The target is YojE from Bacillaceae.

Target sequence: MAGSFDEILEAYRQVWKNRPLLDKGKSPEEILKEAIMRELEDRNSHPRVRKSIPEKYLFATSRIIESDLSSSEKVVLIQLHIELASQLKNGTDAQG

Starting minibinder sequence: MSREEFIFNIAEYALPLFMTGNKESDEAFKKFQDVVKSGKIGIEEYIEELENYLKVVKKVSSKGKFSLIQKQKISLLIDILEDMIKEVKKQQ

This is the structural model for those sequences.
Amino acid sequence: MAGSFDEILEAYRQVWKNRPLLDKGKSPEEILKEAIMRELEDRNSHPRVRKSIPEKYLFATSRIIESDLSSSEKVVLIQLHIELASQLKNGTDAQG
Amino acid sequence: MSREEFIFNIAEYALPLFMTGNKESDEAFKKFQDVVKSGKIGIEEYIEELENYLKVVKKVSSKGKFSLIQKQKISLLIDILEDMIKEVKKQQ
């Protein structure tokens, strides 16, 4: 049973092992959601070659499905990706 | 609607299948996603992958144990896949 964001963030780290999710000033929830949103927006790529949010969603969820995570962990992570991707697709303005 | 957006839109309805841990259904969904991600599929191949995933969904749903709410989501998934297959076939 995946309960806390600490546990969910650890599950995410098992799948995205090369991500330095180290931020002592942020909660596990903030760290996780920011990491997912950065990936979905393809922020590490040059703007001219960024993939769309649905495409990045596909890559992320394929990776989660293939992982050794429990079914509960997979579902929680996939649901979170759906929620955040929907927010990003509908809002070009997160108004920072 | 792009093919990537379609897969994104159906993912929520596929969640009950992922909860079972059924390897066949997980792999079928992933394969469907992988074909779309390749960006190289024509309309015939897309129809084939839609039909292949639909077959697995029906198979797993008929043999699995699901709550009423889970059955409703799976039923919607089947309807959505069938409607998309019909829609894409009109484009041939």

All structures and binding outcomes here are computed predictions, with no experimental measurement behind them.

The variant with binder mutations D26->Y, I41->A, K55->E and L76->I has higher predicted target affinity than the starting design and becomes the running best. On the binder's second helix, D26 only grazes target I65, whereas Y26 lies against both I65 and K74. An aromatic ring can cover an isoleucine and the aliphatic stem of a lysine. The other mutated positions have no stable target contact, so tyrosine is the likeliest contributor, though it is not tested alone.

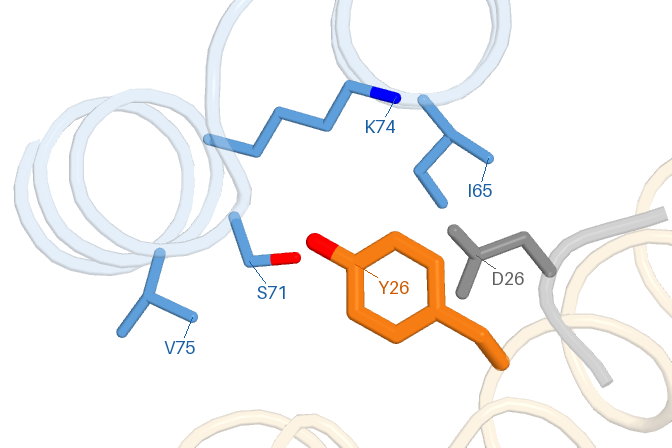
D26->Y, with the old side chain in gray, the new one in orange, and target I65, S71, K74 and V75 in blue. Throughout, dashed lines are the polar contacts of just the one model drawn; some don't hold up in repeat predictions, and the text doesn't count them.

With F8->Y, Y26->I and K30->I, the binder is predicted to grip the target far worse. In the running best, F8 on the first helix sits among target P54, Y57, A85 and K89, while K30 on the second forms a salt bridge with target E66. Isoleucine cannot supply that charge or replace the Y26 ring, but the variant has no reliable placement, and the blame cannot be divided.

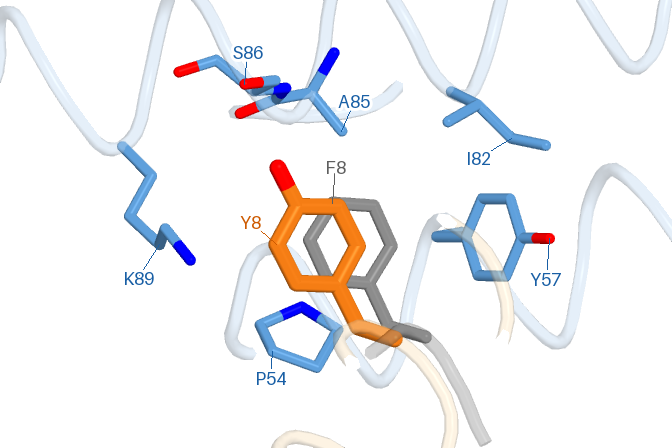
F8->Y among target P54, Y57, I82, A85, S86 and K89.

Grafting F8->I and Y26->I onto the running best greatly loosens its predicted grip. Binder K30 is retained this time, yet no trustworthy complex emerges. Both mutations exchange a broad ring for a shorter, branched side chain, which may leave target Y57 and I65 poorly covered.

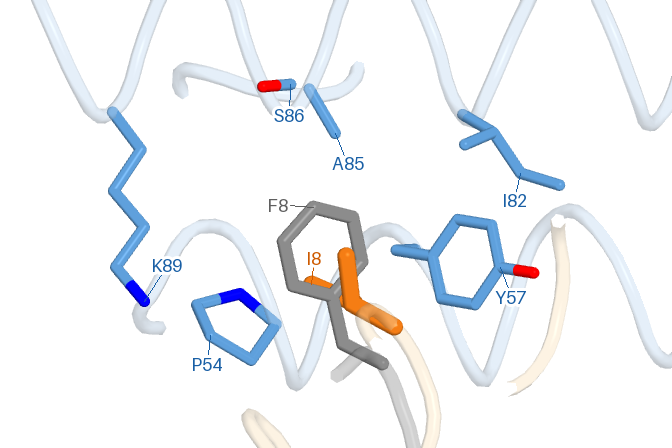
F8->I with target Y57, A85, K89 and their neighbours.

There is reason to expect that E4->A with E12->L makes binding weaker. On the first helix, A4 keeps the glutamate's contacts with target P54 and E55, and L12, like E12, only skims the surface near target I82. Elsewhere, binder F29 leaves target I65 and binder Q33 leaves target S62, so the cost may lie in how the second helix settles.

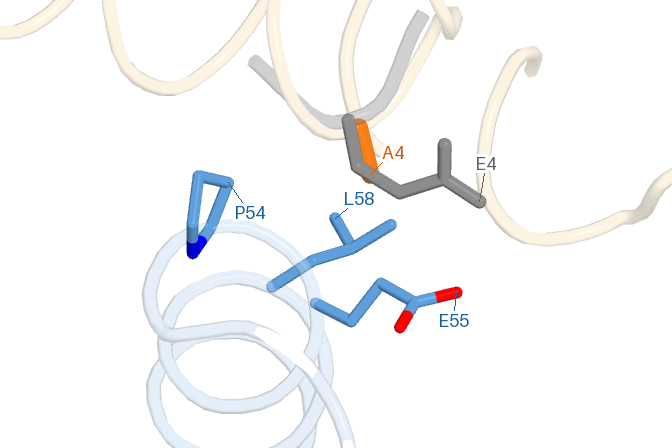
E4->A beside target P54, E55 and L58.

The binder bearing M19->K is predicted to engage the target more tightly than the running best does, and the mutation is kept. Near the end of the first helix, M19 hardly reaches target V75, while K19 rests on it. Binder K37 also gains contact with target S62. Lysine plausibly suits this edge because its carbon chain can cover valine while its charge stays in water.

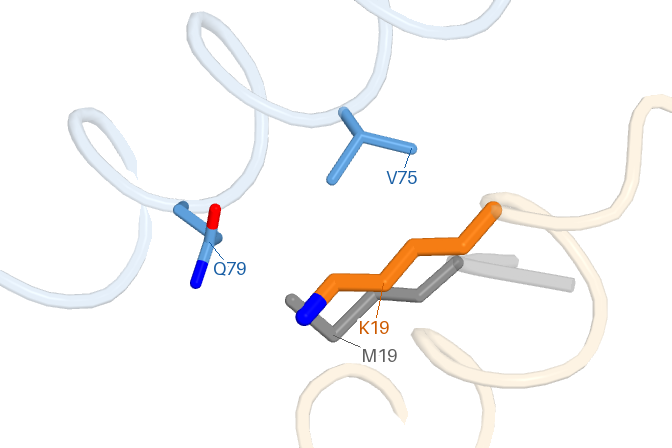
M19->K near target V75 and Q79.

The variant with Y26->L and K37->D has far lower predicted affinity than the running best. On the second helix, K37 lies across target L58, F59 and S62 and hydrogen bonds to S62; the short, acidic D37 retains only L58. Binder L26 gives up target I65 and merely brushes K74, V75 and I78. Lost reach at either position could account for the drop.

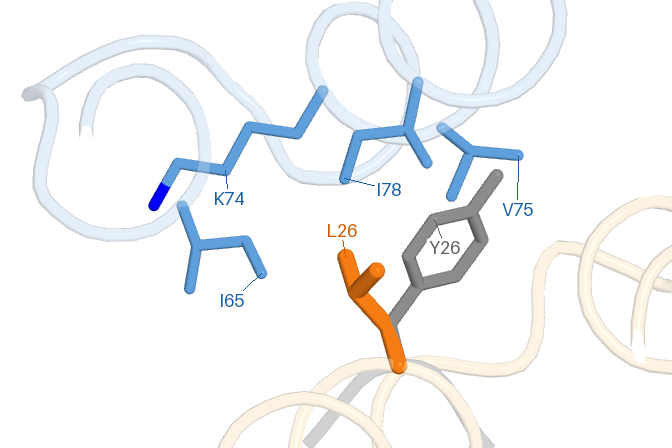
Y26->L near target I65, K74, V75 and I78, with the old binder overlaid on the new pose.

With K37->L alone, the modelled grip is far worse, and the binder cannot be placed with confidence. Leucine might seem a match for target L58 and F59, but it is shorter than lysine and cannot hydrogen bond to target S62. Hydrophobicity alone appears insufficient here.

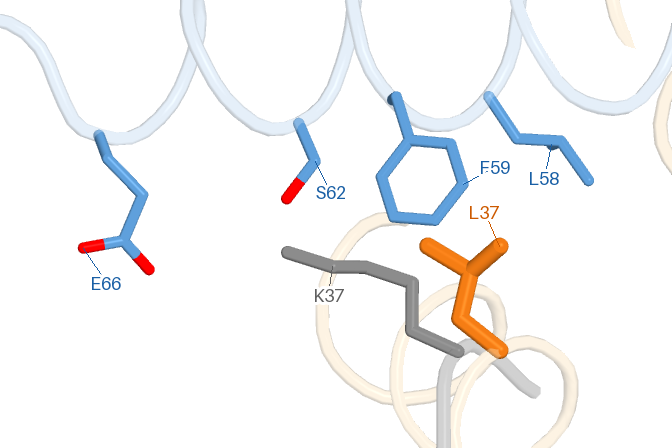
K37->L beside target L58, F59, S62 and E66.

Adding G21->A and K30->E to the running best sharply loosens its predicted grip, leaving no dependable bound structure. The charge reversal replaces a salt bridge to target E66 with likely repulsion. Binder G21, in a loop, scarcely meets target S71, but alanine could restrict the turn, so either mutation may contribute.

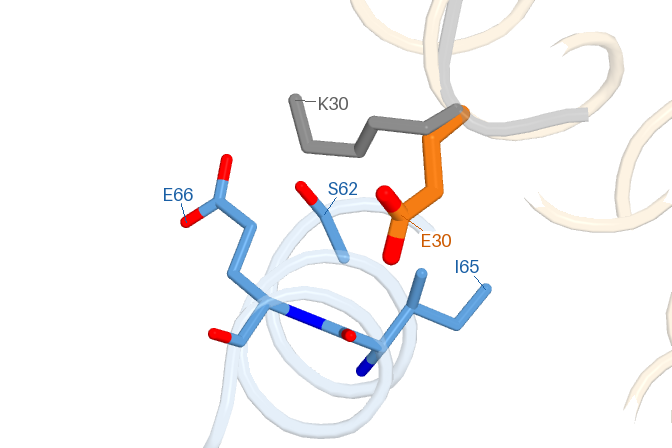
K30->E near target S62, I65 and E66, with the variant overlaid on the earlier pose.

There is reason to expect that E4->M, E5->D, F8->L and K30->L together make binding much weaker. The new contacts are too uncertain to read. Chemically, D5 shortens the acid that reaches target K89, L8 removes the ring beside target Y57, and L30 cannot pair its way to target E66 without a charge. The effect of M4, where glutamate meets target P54 and E55, cannot be separated from these.

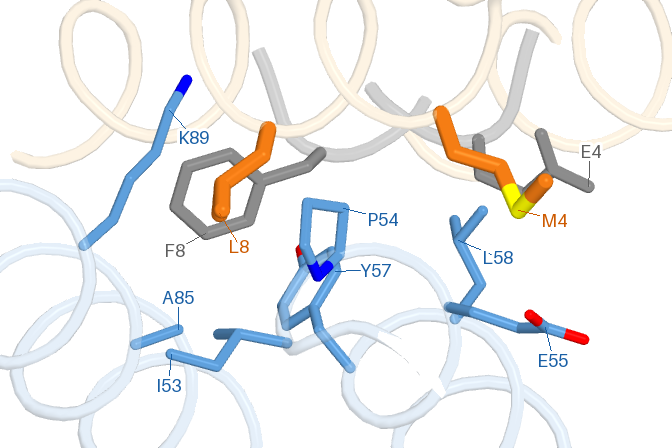
F8->L and E4->M with target P54, E55, Y57, L58, A85 and K89.

The binder bearing E5->R is predicted to engage the target far less tightly than the running best does. Early in the first helix, E5 touches target P54 and forms a salt bridge with K89. Arginine would set a positive charge against that lysine, a plausible reason why no convincing binding arrangement appears.

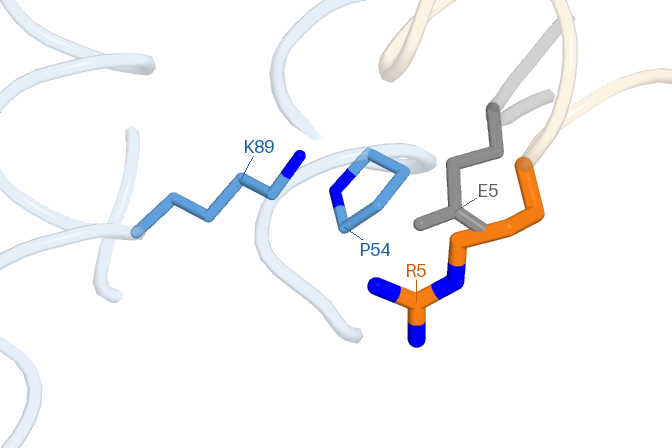
E5->R beside target P54 and K89.

Variant K37->F has far lower predicted affinity than the running best. A ring could in principle meet target L58 and F59, but no reliable complex supports this. As with leucine, the loss of lysine's flexible chain and its hydrogen bond to target S62 probably outweighs any added hydrophobic surface.

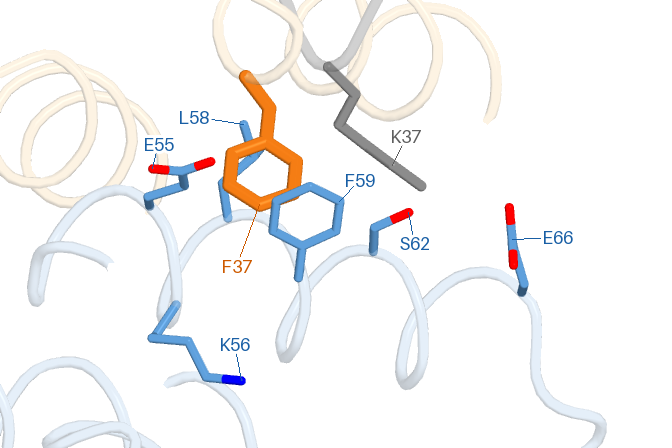
K37->F near target L58, F59 and S62, with the variant overlaid on the earlier pose.

With Q33->L and V36->I, the binder is expected to grip the target far worse. On the second helix, Q33 contacts target L58 and S62 and hydrogen bonds to T61. L33 still touches L58 and T61 but loses the bond and the S62 contact. Binder I36 meets target L58 just as valine does. The missing hydrogen bond is a candidate cause, though extra bulk at position 36 cannot be excluded.

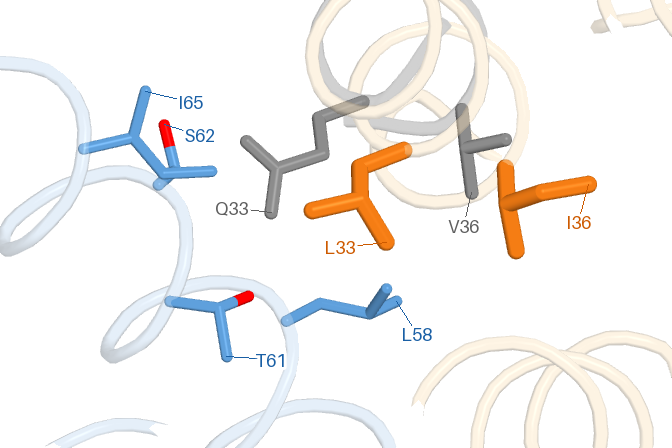
Q33->L and V36->I facing target L58, T61, S62 and I65.

Grafting Y26->I and Y53->F onto the running best loosens its predicted grip. I26 holds no stable contact where tyrosine covers target I65 and K74, and binder K37 loses packing against target L58 and S62. Binder position 53, on the third helix, stays off the interface. This points toward the lost ring at 26, without ruling out an effect of F53 on the fold.

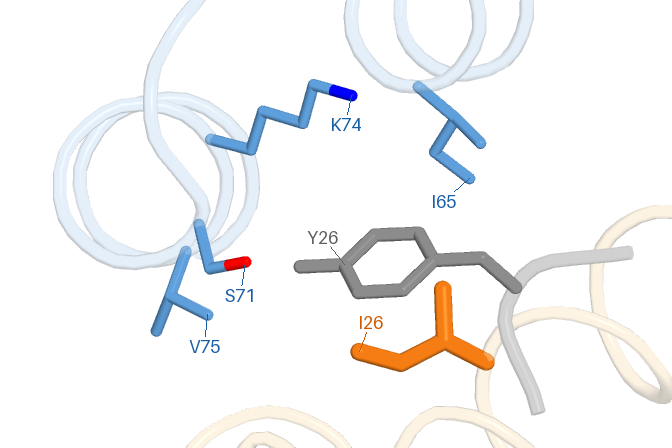
Y26->I with target I65, S71, K74 and V75.

There is reason to expect that A11->D with S61->A makes binding stronger, and both mutations are carried forward. On the first helix, A11 rests against target Y57 and I82. D11 preserves that packing and adds a hydrogen bond to Y57, whose hydroxyl is a natural partner for a carboxylate. Binder F8 also gains target I82 and S86. Binder position 61 has no steady target contact, making the new bond the more likely explanation.

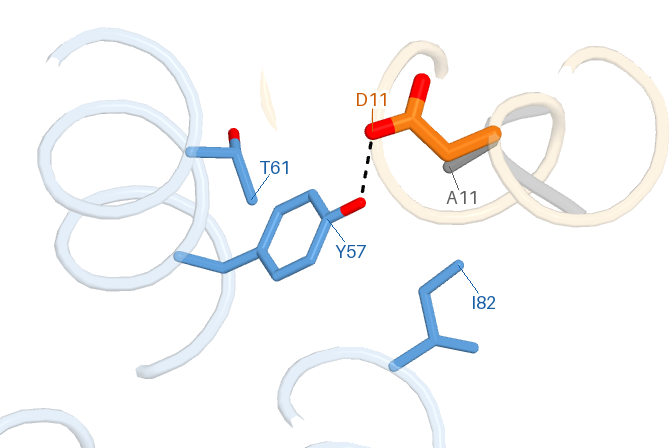
A11->D beside target Y57, T61 and I82.

The binder bearing S25->V, L68->E and K71->A is predicted to engage the target more tightly and becomes the running best. Position 25 is on its second helix, and 68 and 71 are on its fourth. None has a lasting target contact before or after, so the contacts do not explain the gain.

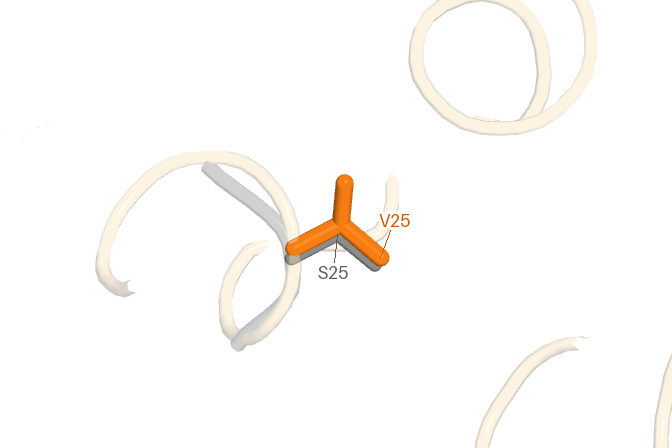
S25->V, with no target residue near enough to be drawn.

The variant with F8->Y, D11->S, Y26->I and Q33->L has predicted affinity similar to the running best and is not adopted. Y8 keeps the phenylalanine's contacts and adds hydrogen bonds to the backbone of target I82 and S86, while S11 preserves the bond to target Y57. Against that, I26 only grazes target I65, and L33 cannot hydrogen bond to target T61. Gains may offset losses; evidently Y8, I26 and L33 can be tolerated in some combinations.

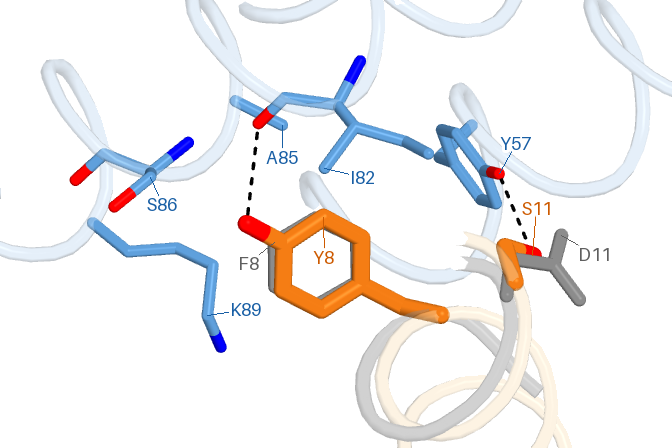
F8->Y and D11->S among target Y57, I82, A85, S86 and K89.

With E5->Q and K37->R, the predicted grip is far worse. Q5 stays on target P54 but loses the salt bridge to K89, which pairs with binder E12 instead. R37 keeps its packing on target S62 but loses the hydrogen bond, along with L58 and F59. Binder Y26, K30 and Q33 also shed contacts. Positive charge at 37 seems not to be enough to hold this helix in place, although Q5 may share the blame.

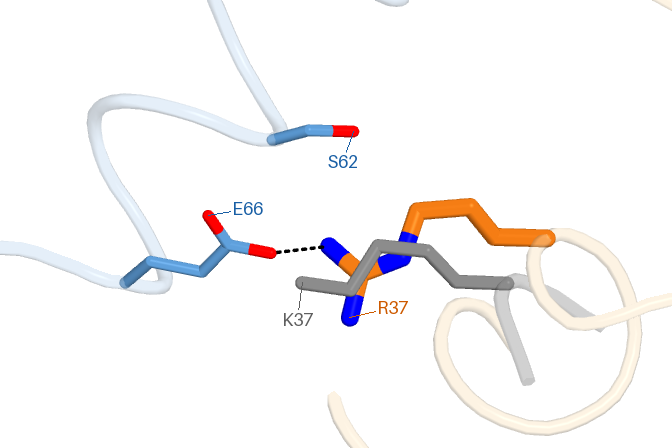
K37->R near target S62 and E66, with the old binder overlaid on the new pose.

Introducing K37->H into the running best greatly loosens its modelled grip. H37 scarcely reaches target S62, and binder Y26, K30 and Q33 lose their packing on target I65, E66 and L58, respectively. New links from binder E12 to target S86 and binder K19 to target E83 do not compensate. The shorter, stiffer histidine probably lets the second helix shift.

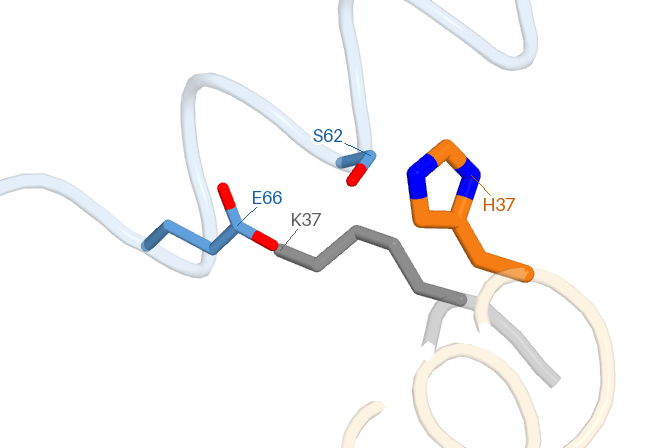
K37->H near target S62 and E66, with the old binder overlaid on the new pose.

There is reason to expect that L15->G with F29->H makes binding much weaker. Binder L15 rests on target Q79 and binder F29 on target I65, and their replacements make only glancing contact. The salt bridge from binder E5 to target K89 also disappears. Glycine removes a side chain and may destabilize the first helix, while polar histidine on the second is likely a poorer partner for isoleucine.

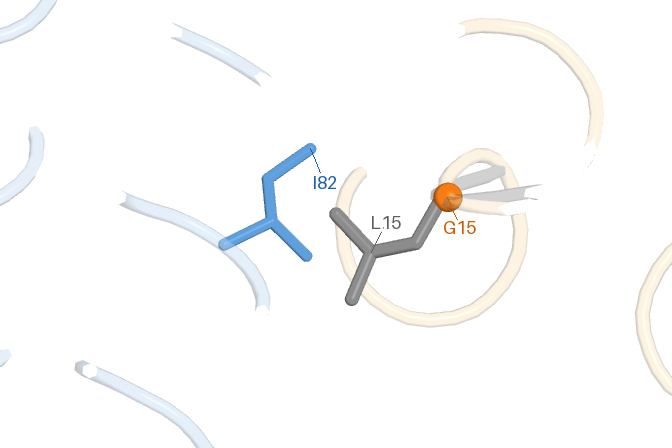
L15->G near target I82, with the old binder overlaid on the new pose.

The overall best design carries M19->K, D26->Y and A11->D at the interface, together with S25->V, I41->A, K55->E, S61->A, L68->E, K71->A and L76->I. Its predicted binding is far better than that of the starting design, and its interface is modelled with confidence.

Final sequence: MSREEFIFNIDEYALPLFKTGNKEVYEAFKKFQDVVKSGKAGIEEYIEELENYLEVVKKVASKGKFSEIQAQKISILIDILEDMIKEVKKQQ

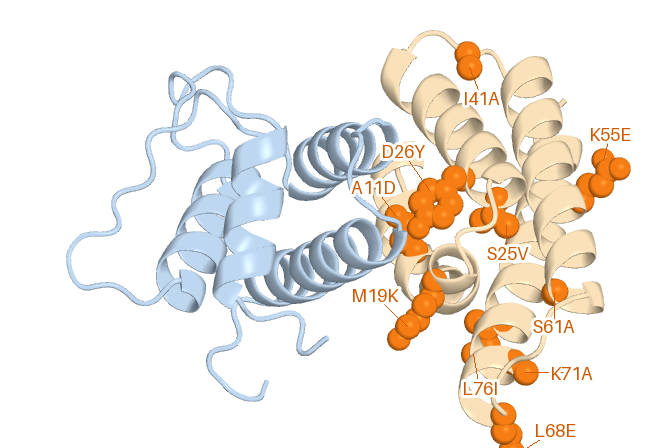
The final complex, with the target in pale blue, the binder in pale orange, and side chains that differ from the start as orange spheres.

The predictions favor a binder that lays two helices on YojE and combines hydrophobic packing with well-placed polar groups. On the first helix, they favor glutamate at 5 for target K89, an aromatic ring at 8 between target Y57 and the I82 to K89 stretch, and a small hydrogen-bonding residue at 11 for Y57. Lysine is preferred to methionine at 19, over target V75. Binder E4 and L15 are worth keeping, though they are changed only alongside other residues.

On the second helix, the predictions favor tyrosine at 26 and phenylalanine at 29 around target I65, lysine at 30 beside target E66, and glutamine at 33 for target T61, all inferred from combined mutations. The clearest preference is lysine at 37, which spans target L58 and F59 and hydrogen bonds to S62; every variant replacing it fares far worse. The changes to avoid are replacing that lysine, placing like charges opposite target K89 or E66 at positions 5 and 30, and trading the rings at 8 and 26 for smaller aliphatic side chains without compensating contacts.